Researcher: The nanobody covers a patch of strands and loops on the co-chaperonin GroES, including its N-terminus.

The target is: MQNLKPLGDRVVIEPSPKEKQTKSGIVIPDTAEGKPMEGKIIAIGPGRLNEKGERVPMSVKVGDIVLFKKYGPEEFESEGVKYLVAEEGDLIAVVS

The starting binder is: QVQLQESGGGLVQAGGSLRLSCAASGNIDANLAMGWYRQAPGKEREFVAAILWLGSTGYADSVKGRFTISRDNAKNTVYLQMNSLKPEDTAVYYCASKFGAYWGQGTQVTVSS

Predicted complex (target, then binder):
Amino acid sequence: MQNLKPLGDRVVIEPSPKEKQTKSGIVIPDTAEGKPMEGKIIAIGPGRLNEKGERVPMSVKVGDIVLFKKYGPEEFESEGVKYLVAEEGDLIAVVS
Amino acid sequence: QVQLQESGGGLVQAGGSLRLSCAASGNIDANLAMGWYRQAPGKEREFVAAILWLGSTGYADSVKGRFTISRDNAKNTVYLQMNSLKPEDTAVYYCASKFGAYWGQGTQVTVSS
């Protein structure tokens, strides 16, 4: 199995199934970038480095359910499974 | 701190079925992405199937339509249902955590012709 570890402030997300999107009760208007999506964080990077070379702690943790921009994350396929890889800035909110 | 325990291997005739189980213990966050791999004698270990916590799945082409991966999150257990088994499916089968680098010790599957 490939051992994928996100770098910097990146996260790996498993998107929620379509029928479960927006079950969090959050109503967000449709935008030019599309409706936000919901998913589970399955891996996180160590945080970005600031100008002093210090790690900035991630605002999310493994296992969080998050709301994120539909078109921000990159798709990555590994061993037959599609993952989303996003930067912390593509995340909108922790749902639970 | 995660341990993975495979079970369900054995000897079966071609065309038969087996169900493998992988029980995980320890930190559940290491088990959000799990997979099955197999290694036949003299060959490199190869990917068989993967499952993510919310149910996303993937399969190697050689097993599509015959094998089904599933999970029971309440039991922290992943399953591999293997149908229509062929002699070329003979291998040691390992379960593994995709992002935590944890591996089980393996369970032997032998398919006789």

What meets what on that surface?

Modeller: Numbering runs sequentially along each chain, with no antibody scheme. The binder's CDR2 surrounds target E14, its L32 lies against target K40 and I42, and its CDR3 and framework reach target M1 and E79. All structures here are computed, and every effect on binding is a model's judgement of the interface, not a measurement.

Researcher: Take a binder mutant with A to Y at position 33, L to T at 54 and A to I at 101.

Modeller: Computed binding goes down sharply. In the parent sequence, L54 rests against target E14, S16 and K40, while neither alanine makes a steady contact. The mutant cannot be placed reliably, so no single swap can be blamed.

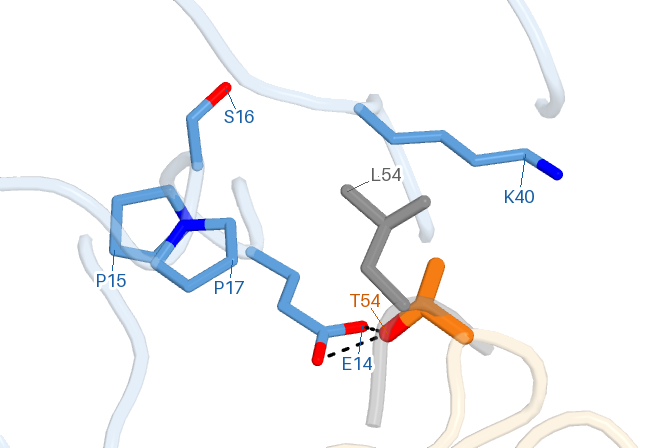
L to T at 54 near target E14, S16 and K40, with the old side chain gray, the new one orange and target residues blue. The close-ups each come from a single predicted structure, whose polar contacts are dashed; some don't hold up in repeat predictions, and the text doesn't count them.

Researcher: What about K to N at position 98, in CDR3?

Modeller: That swap is predicted to be harmful. K98 lies along target M1 and forms a salt bridge with E79, whereas the shorter, neutral asparagine only grazes target N3. Binder L52 also loses target Y83. Probably nothing compensates for the missing contacts.

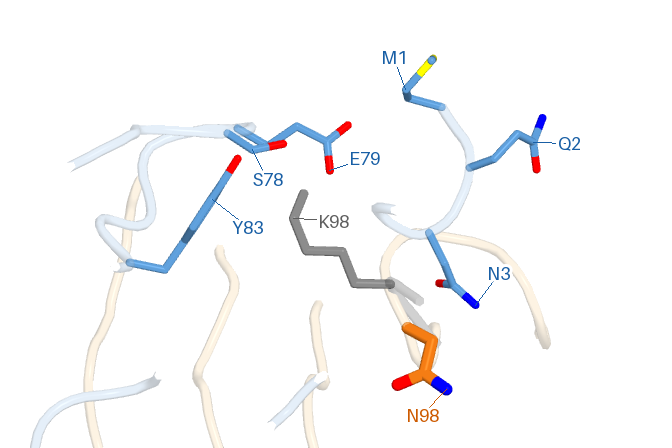
K to N at 98, with target M1, N3, E79 and Y83.

Researcher: And A to M at position 33, in CDR1?

Modeller: It is predicted to be harmless, with no real gain. Methionine reaches target M1, I42 and Y83, which alanine does not, but binder Y37 and K98 lose their bonds to target E79. New hydrophobic contact seems to offset lost polar contact.

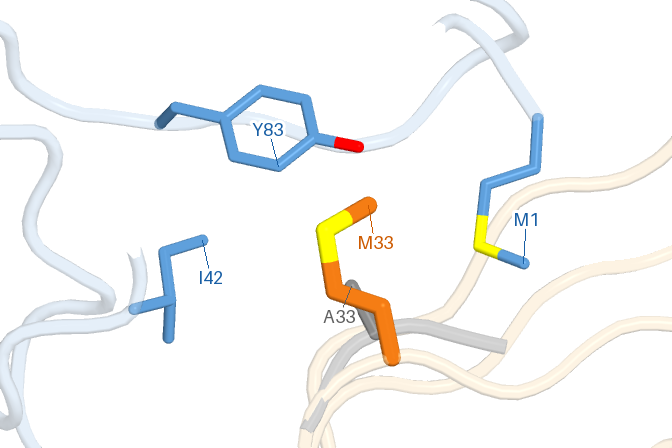
A to M at 33, with target M1, I42 and Y83.

Researcher: Suppose we combine L to G at position 52, T to V at 57 and F to D at 99.

Modeller: The combination is predicted to be very harmful, and no dependable pose emerges. L52 normally touches target E14, V81 and Y83, F99 covers L4, I42 and Y83, and T57 only skims G80 and V81. Removing hydrophobic side chains from a largely nonpolar patch is a plausible cause.

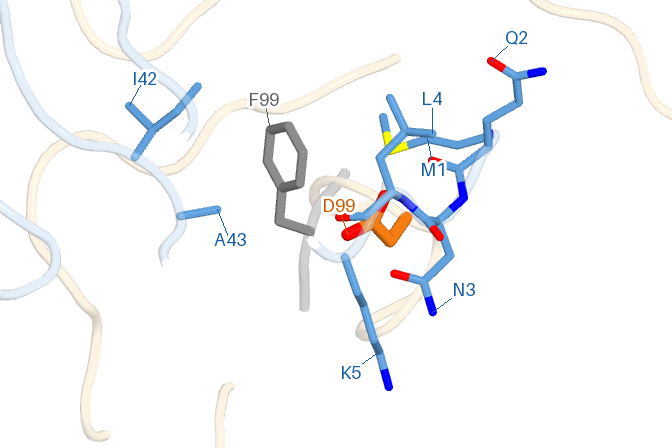
F to D at 99, overlaid on the parent's pose, near target L4 and I42.

Researcher: How does A to S at position 30 fare?

Modeller: Computed binding stays about level. Neither side chain holds a contact with the target, so the added hydroxyl presumably matters little. The parent sequence is still the starting one.

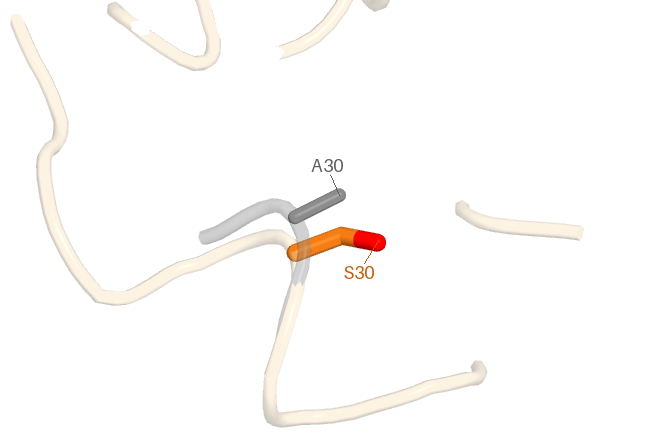
A to S at 30, with no target residue close enough to draw.

Researcher: Consider A to W at position 33, G to F at 35 and L to N at 52.

Modeller: Computed binding goes down steeply. A33 and G35 have no steady target contacts, and the mutant's placement is too uncertain to show new ones. The rings may crowd the binder, or asparagine may be a poor substitute for leucine against target V81 and Y83.

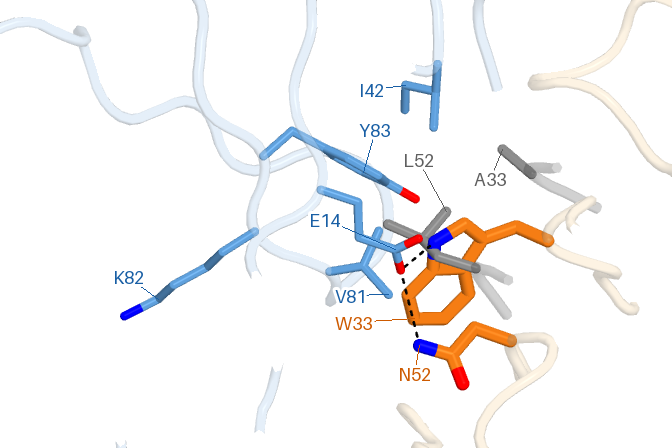
L to N at 52 and A to W at 33, with target E14, I42, V81 and Y83.

Researcher: What does S to L at position 97 do?

Modeller: It is predicted to be harmful. Serine brushes target M1, while leucine finds no lasting partner. Binder K98 loses its salt bridge, F99 leaves target I42 and L52 leaves target Y83, suggesting that the extra bulk shifts CDR3.

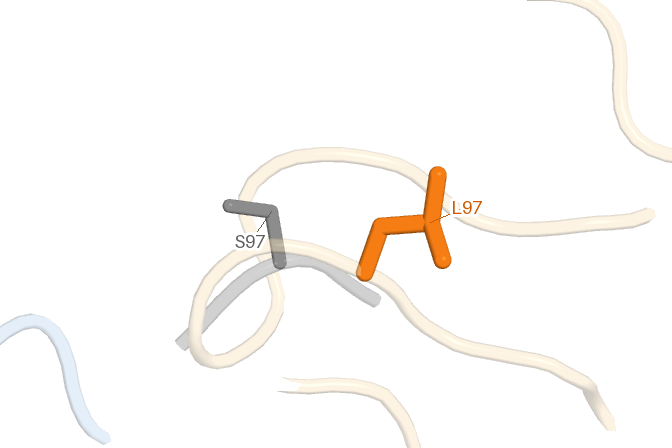
S to L at 97, with no target residue near enough to show.

Researcher: And S to R at position 56 with F to V at 99?

Modeller: This pair is predicted to be strongly harmful. S56 hydrogen-bonds to target E14 through both backbone and hydroxyl, and F99 covers the nonpolar patch. Arginine might be too large despite its complementary charge, but without a credible pose or separate swaps, that is a guess.

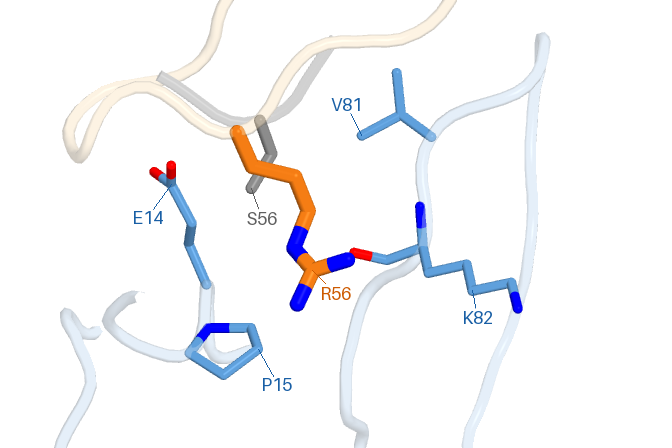
S to R at 56, near target E14, P15 and V81.

Researcher: How about A to S at position 30, A to R at 33 and K to S at 98?

Modeller: Computed binding goes up, and this mutant becomes the parent sequence. Unlike alanine, R33 forms a salt bridge with target E79 and a hydrogen bond to Y83. S98 gives up lysine's contacts, S30 makes none, and binder F99 loses target I42. Arginine appears to take over lysine's role, which could explain why losing K98 is tolerated here, though the gain belongs to the set.

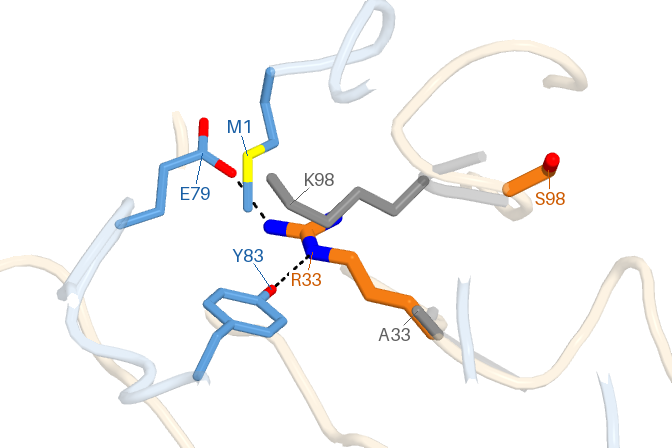
K to S at 98 and A to R at 33, with the old binder overlaid on the new pose beside target M1, E79 and Y83.

Researcher: From that parent, what about L to I at position 52 and S to G at 56?

Modeller: Together they are predicted to be very harmful. Isoleucine keeps leucine's partners, target E14, V81 and Y83, but glycine loses serine's hydrogen bonds and hardly reaches E14. That points toward position 56, although the swaps are not separated.

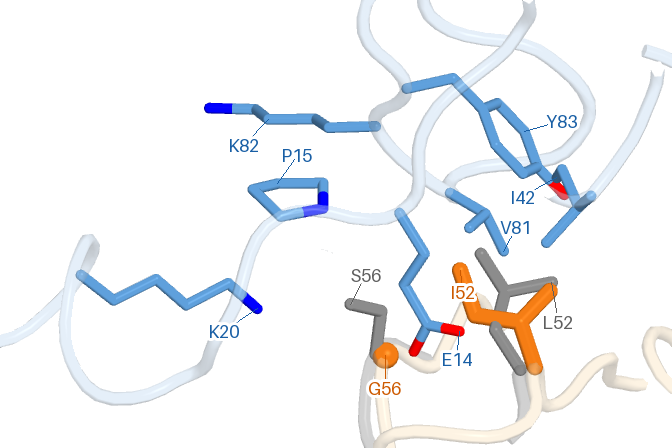
L to I at 52 and S to G at 56, with target E14, V81 and Y83.

Researcher: And G to S at position 58, in CDR2?

Modeller: Computed binding goes down a long way. Glycine only skirts target E79, G80 and V81. Serine bonds to the E79 backbone and presses against the other two, and binder F99 regains target I42. Yet binder S56 loses all contact with target E14, so even this small side chain seems to pull CDR2 away from a more valuable partner.

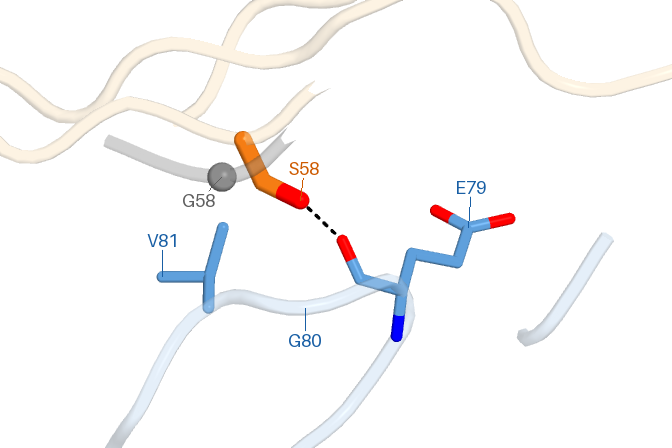
G to S at 58, with target E79, G80 and V81.

Researcher: What happens with L to R at position 52 and S to W at 56?

Modeller: The mutant is predicted to be severely harmful, with no trustworthy placement. Leucine's nonpolar contact and serine's bonds to target E14 are both at stake. A charge beside target V81 and a large ring beside E14 may each fit badly.

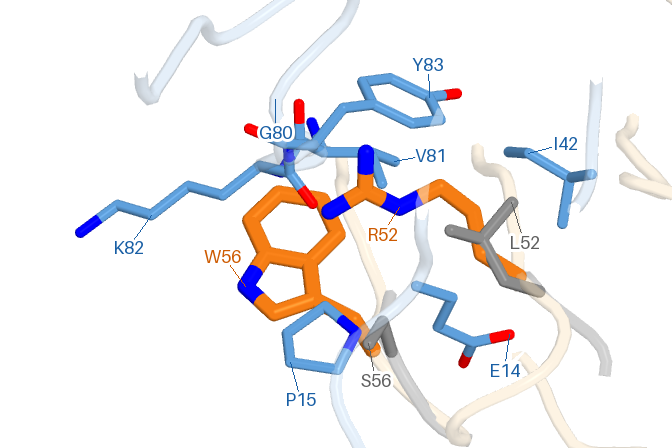
L to R at 52 and S to W at 56, overlaid on the parent's pose, with target E14, V81 and Y83.

Researcher: Take L to T at position 54 with G to N at 100.

Modeller: Computed binding goes down heavily, leaving the pose unresolved. G100 has no steady target contact, while L54 touches target S16 and K40 and bonds to E14 through its backbone. Both mutants carrying T54 fare badly, hinting that the shorter, branched threonine fits poorly, but it never appears alone.

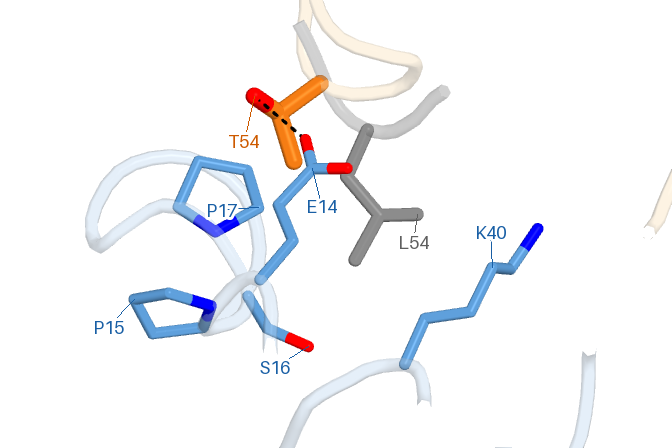
L to T at 54, with target E14, S16 and K40.

Researcher: What about F to V at position 99 by itself?

Modeller: It is predicted to be helpful, and is carried forward. Phenylalanine touches target L4 and Y83, whereas valine meets Q2 and N3. Binder R33 trades its bonds to target E79 and Y83 for contact with L4 and I42 and a hydrogen bond to the Q2 backbone. The smaller residue apparently makes room for arginine. The earlier mutant with V99 lacked R33 and carried R56, so context probably matters.

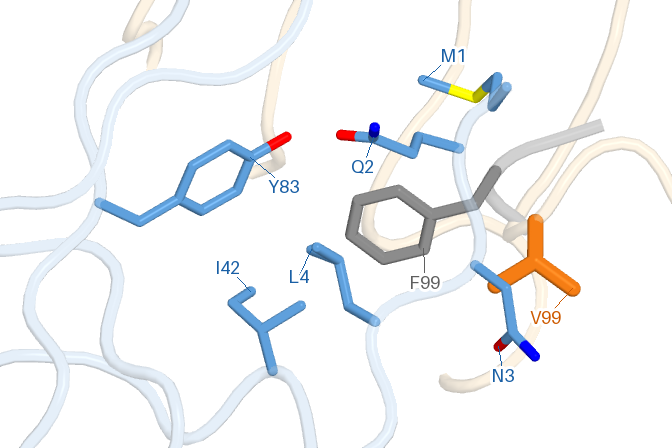
F to V at 99, with target Q2, N3, L4, I42 and Y83.

Researcher: And S to L at position 98?

Modeller: Computed binding goes down. Leucine sits more fully against target M1 than serine does, and binder W103 joins it. However, binder R33 loses M1, Y37 loses its bond to the M1 backbone, and V99 leaves target N3. Leucine may displace the target's N-terminus from better contacts.

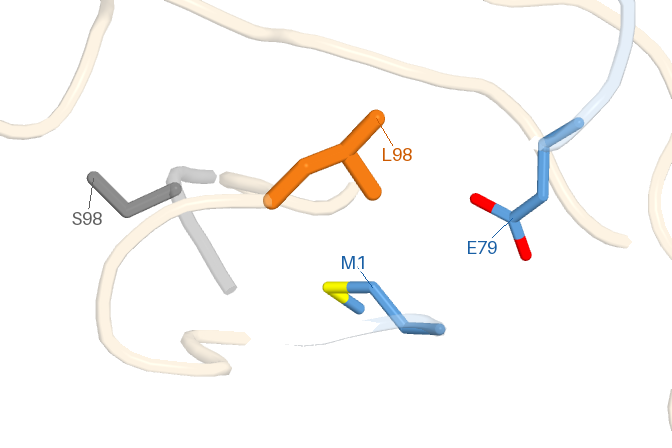
S to L at 98, with target M1 and E79.

Researcher: How do N to L at position 31 and A to Q at 101 fare?

Modeller: They are predicted to be helpful, and both enter the parent sequence. Neither position steadily touches the target before or after. Binder R33 exchanges its nonpolar contact with target Y83 for a hydrogen bond, and V99 loses target N3. The contacts do not clearly explain the gain.

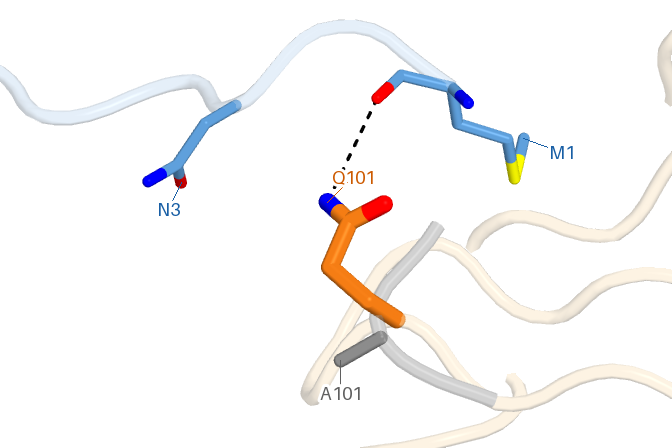
A to Q at 101, near target M1 and N3.

Researcher: What about D to S at position 29 and W to T at 53?

Modeller: Computed binding goes down markedly. S29 loses aspartate's contact with target V62. T53 keeps the backbone bond to target E14 and adds a side-chain bond, but gives up tryptophan's contact with K40. Binder L32 also leaves K40, while R33 settles against target Y83. Uncovering V62 and the lysine's nonpolar stem probably outweighs these gains.

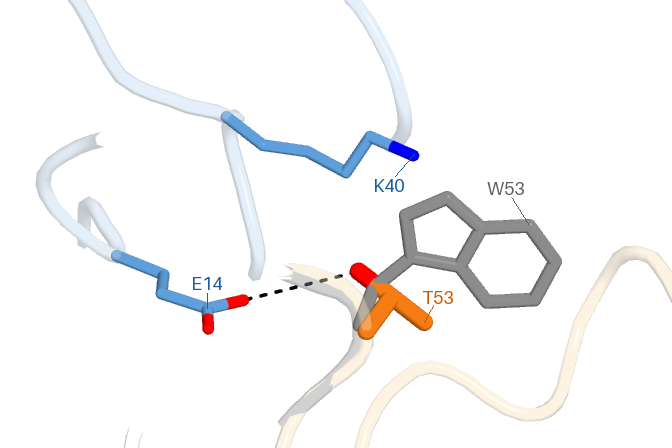
W to T at 53, with target E14 and K40.

Researcher: Which design comes out best overall?

Modeller: The one carrying S30, L31, R33, S98, V99 and Q101. Its computed binding is far above the start, though the predicted interface is only moderately confident.

Its sequence is: QVQLQESGGGLVQAGGSLRLSCAASGNIDSLLRMGWYRQAPGKEREFVAAILWLGSTGYADSVKGRFTISRDNAKNTVYLQMNSLKPEDTAVYYCASSVGQYWGQGTQVTVSS

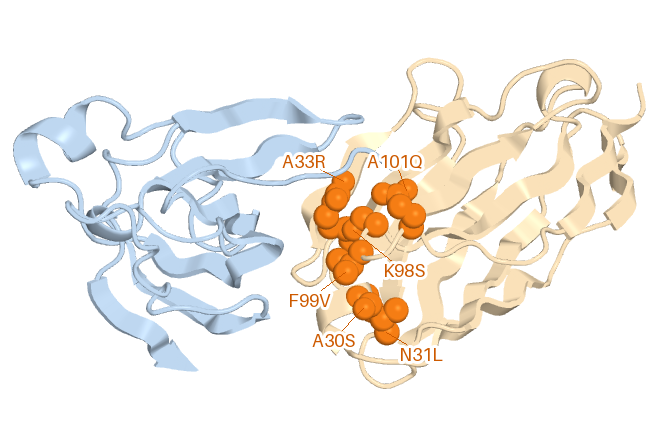
The whole final complex, with the target pale blue, the binder pale orange and side chains that differ from the start as orange spheres.

Researcher: So what does this target want from a binder?

Modeller: The predictions favor a CDR2 whose backbone, from 53 to 56, hydrogen-bonds to target E14, supported by a small hydroxyl at 56 and glycine at 58. They favor hydrophobic cover, with L52 against target V81 and Y83, and L32, W53 and L54 around target K40. Framework Y37 and F47 meet target E79.

Near the target's N-terminus, the favored arrangement is a long arginine at 33, offering both nonpolar contact and hydrogen bonds, with smaller residues at 98 and 99. Avoid leucine at 97 or 98, be wary of shrinking the residues covering target K40 and V62, and distrust any new contact that costs CDR2 its hold on target E14.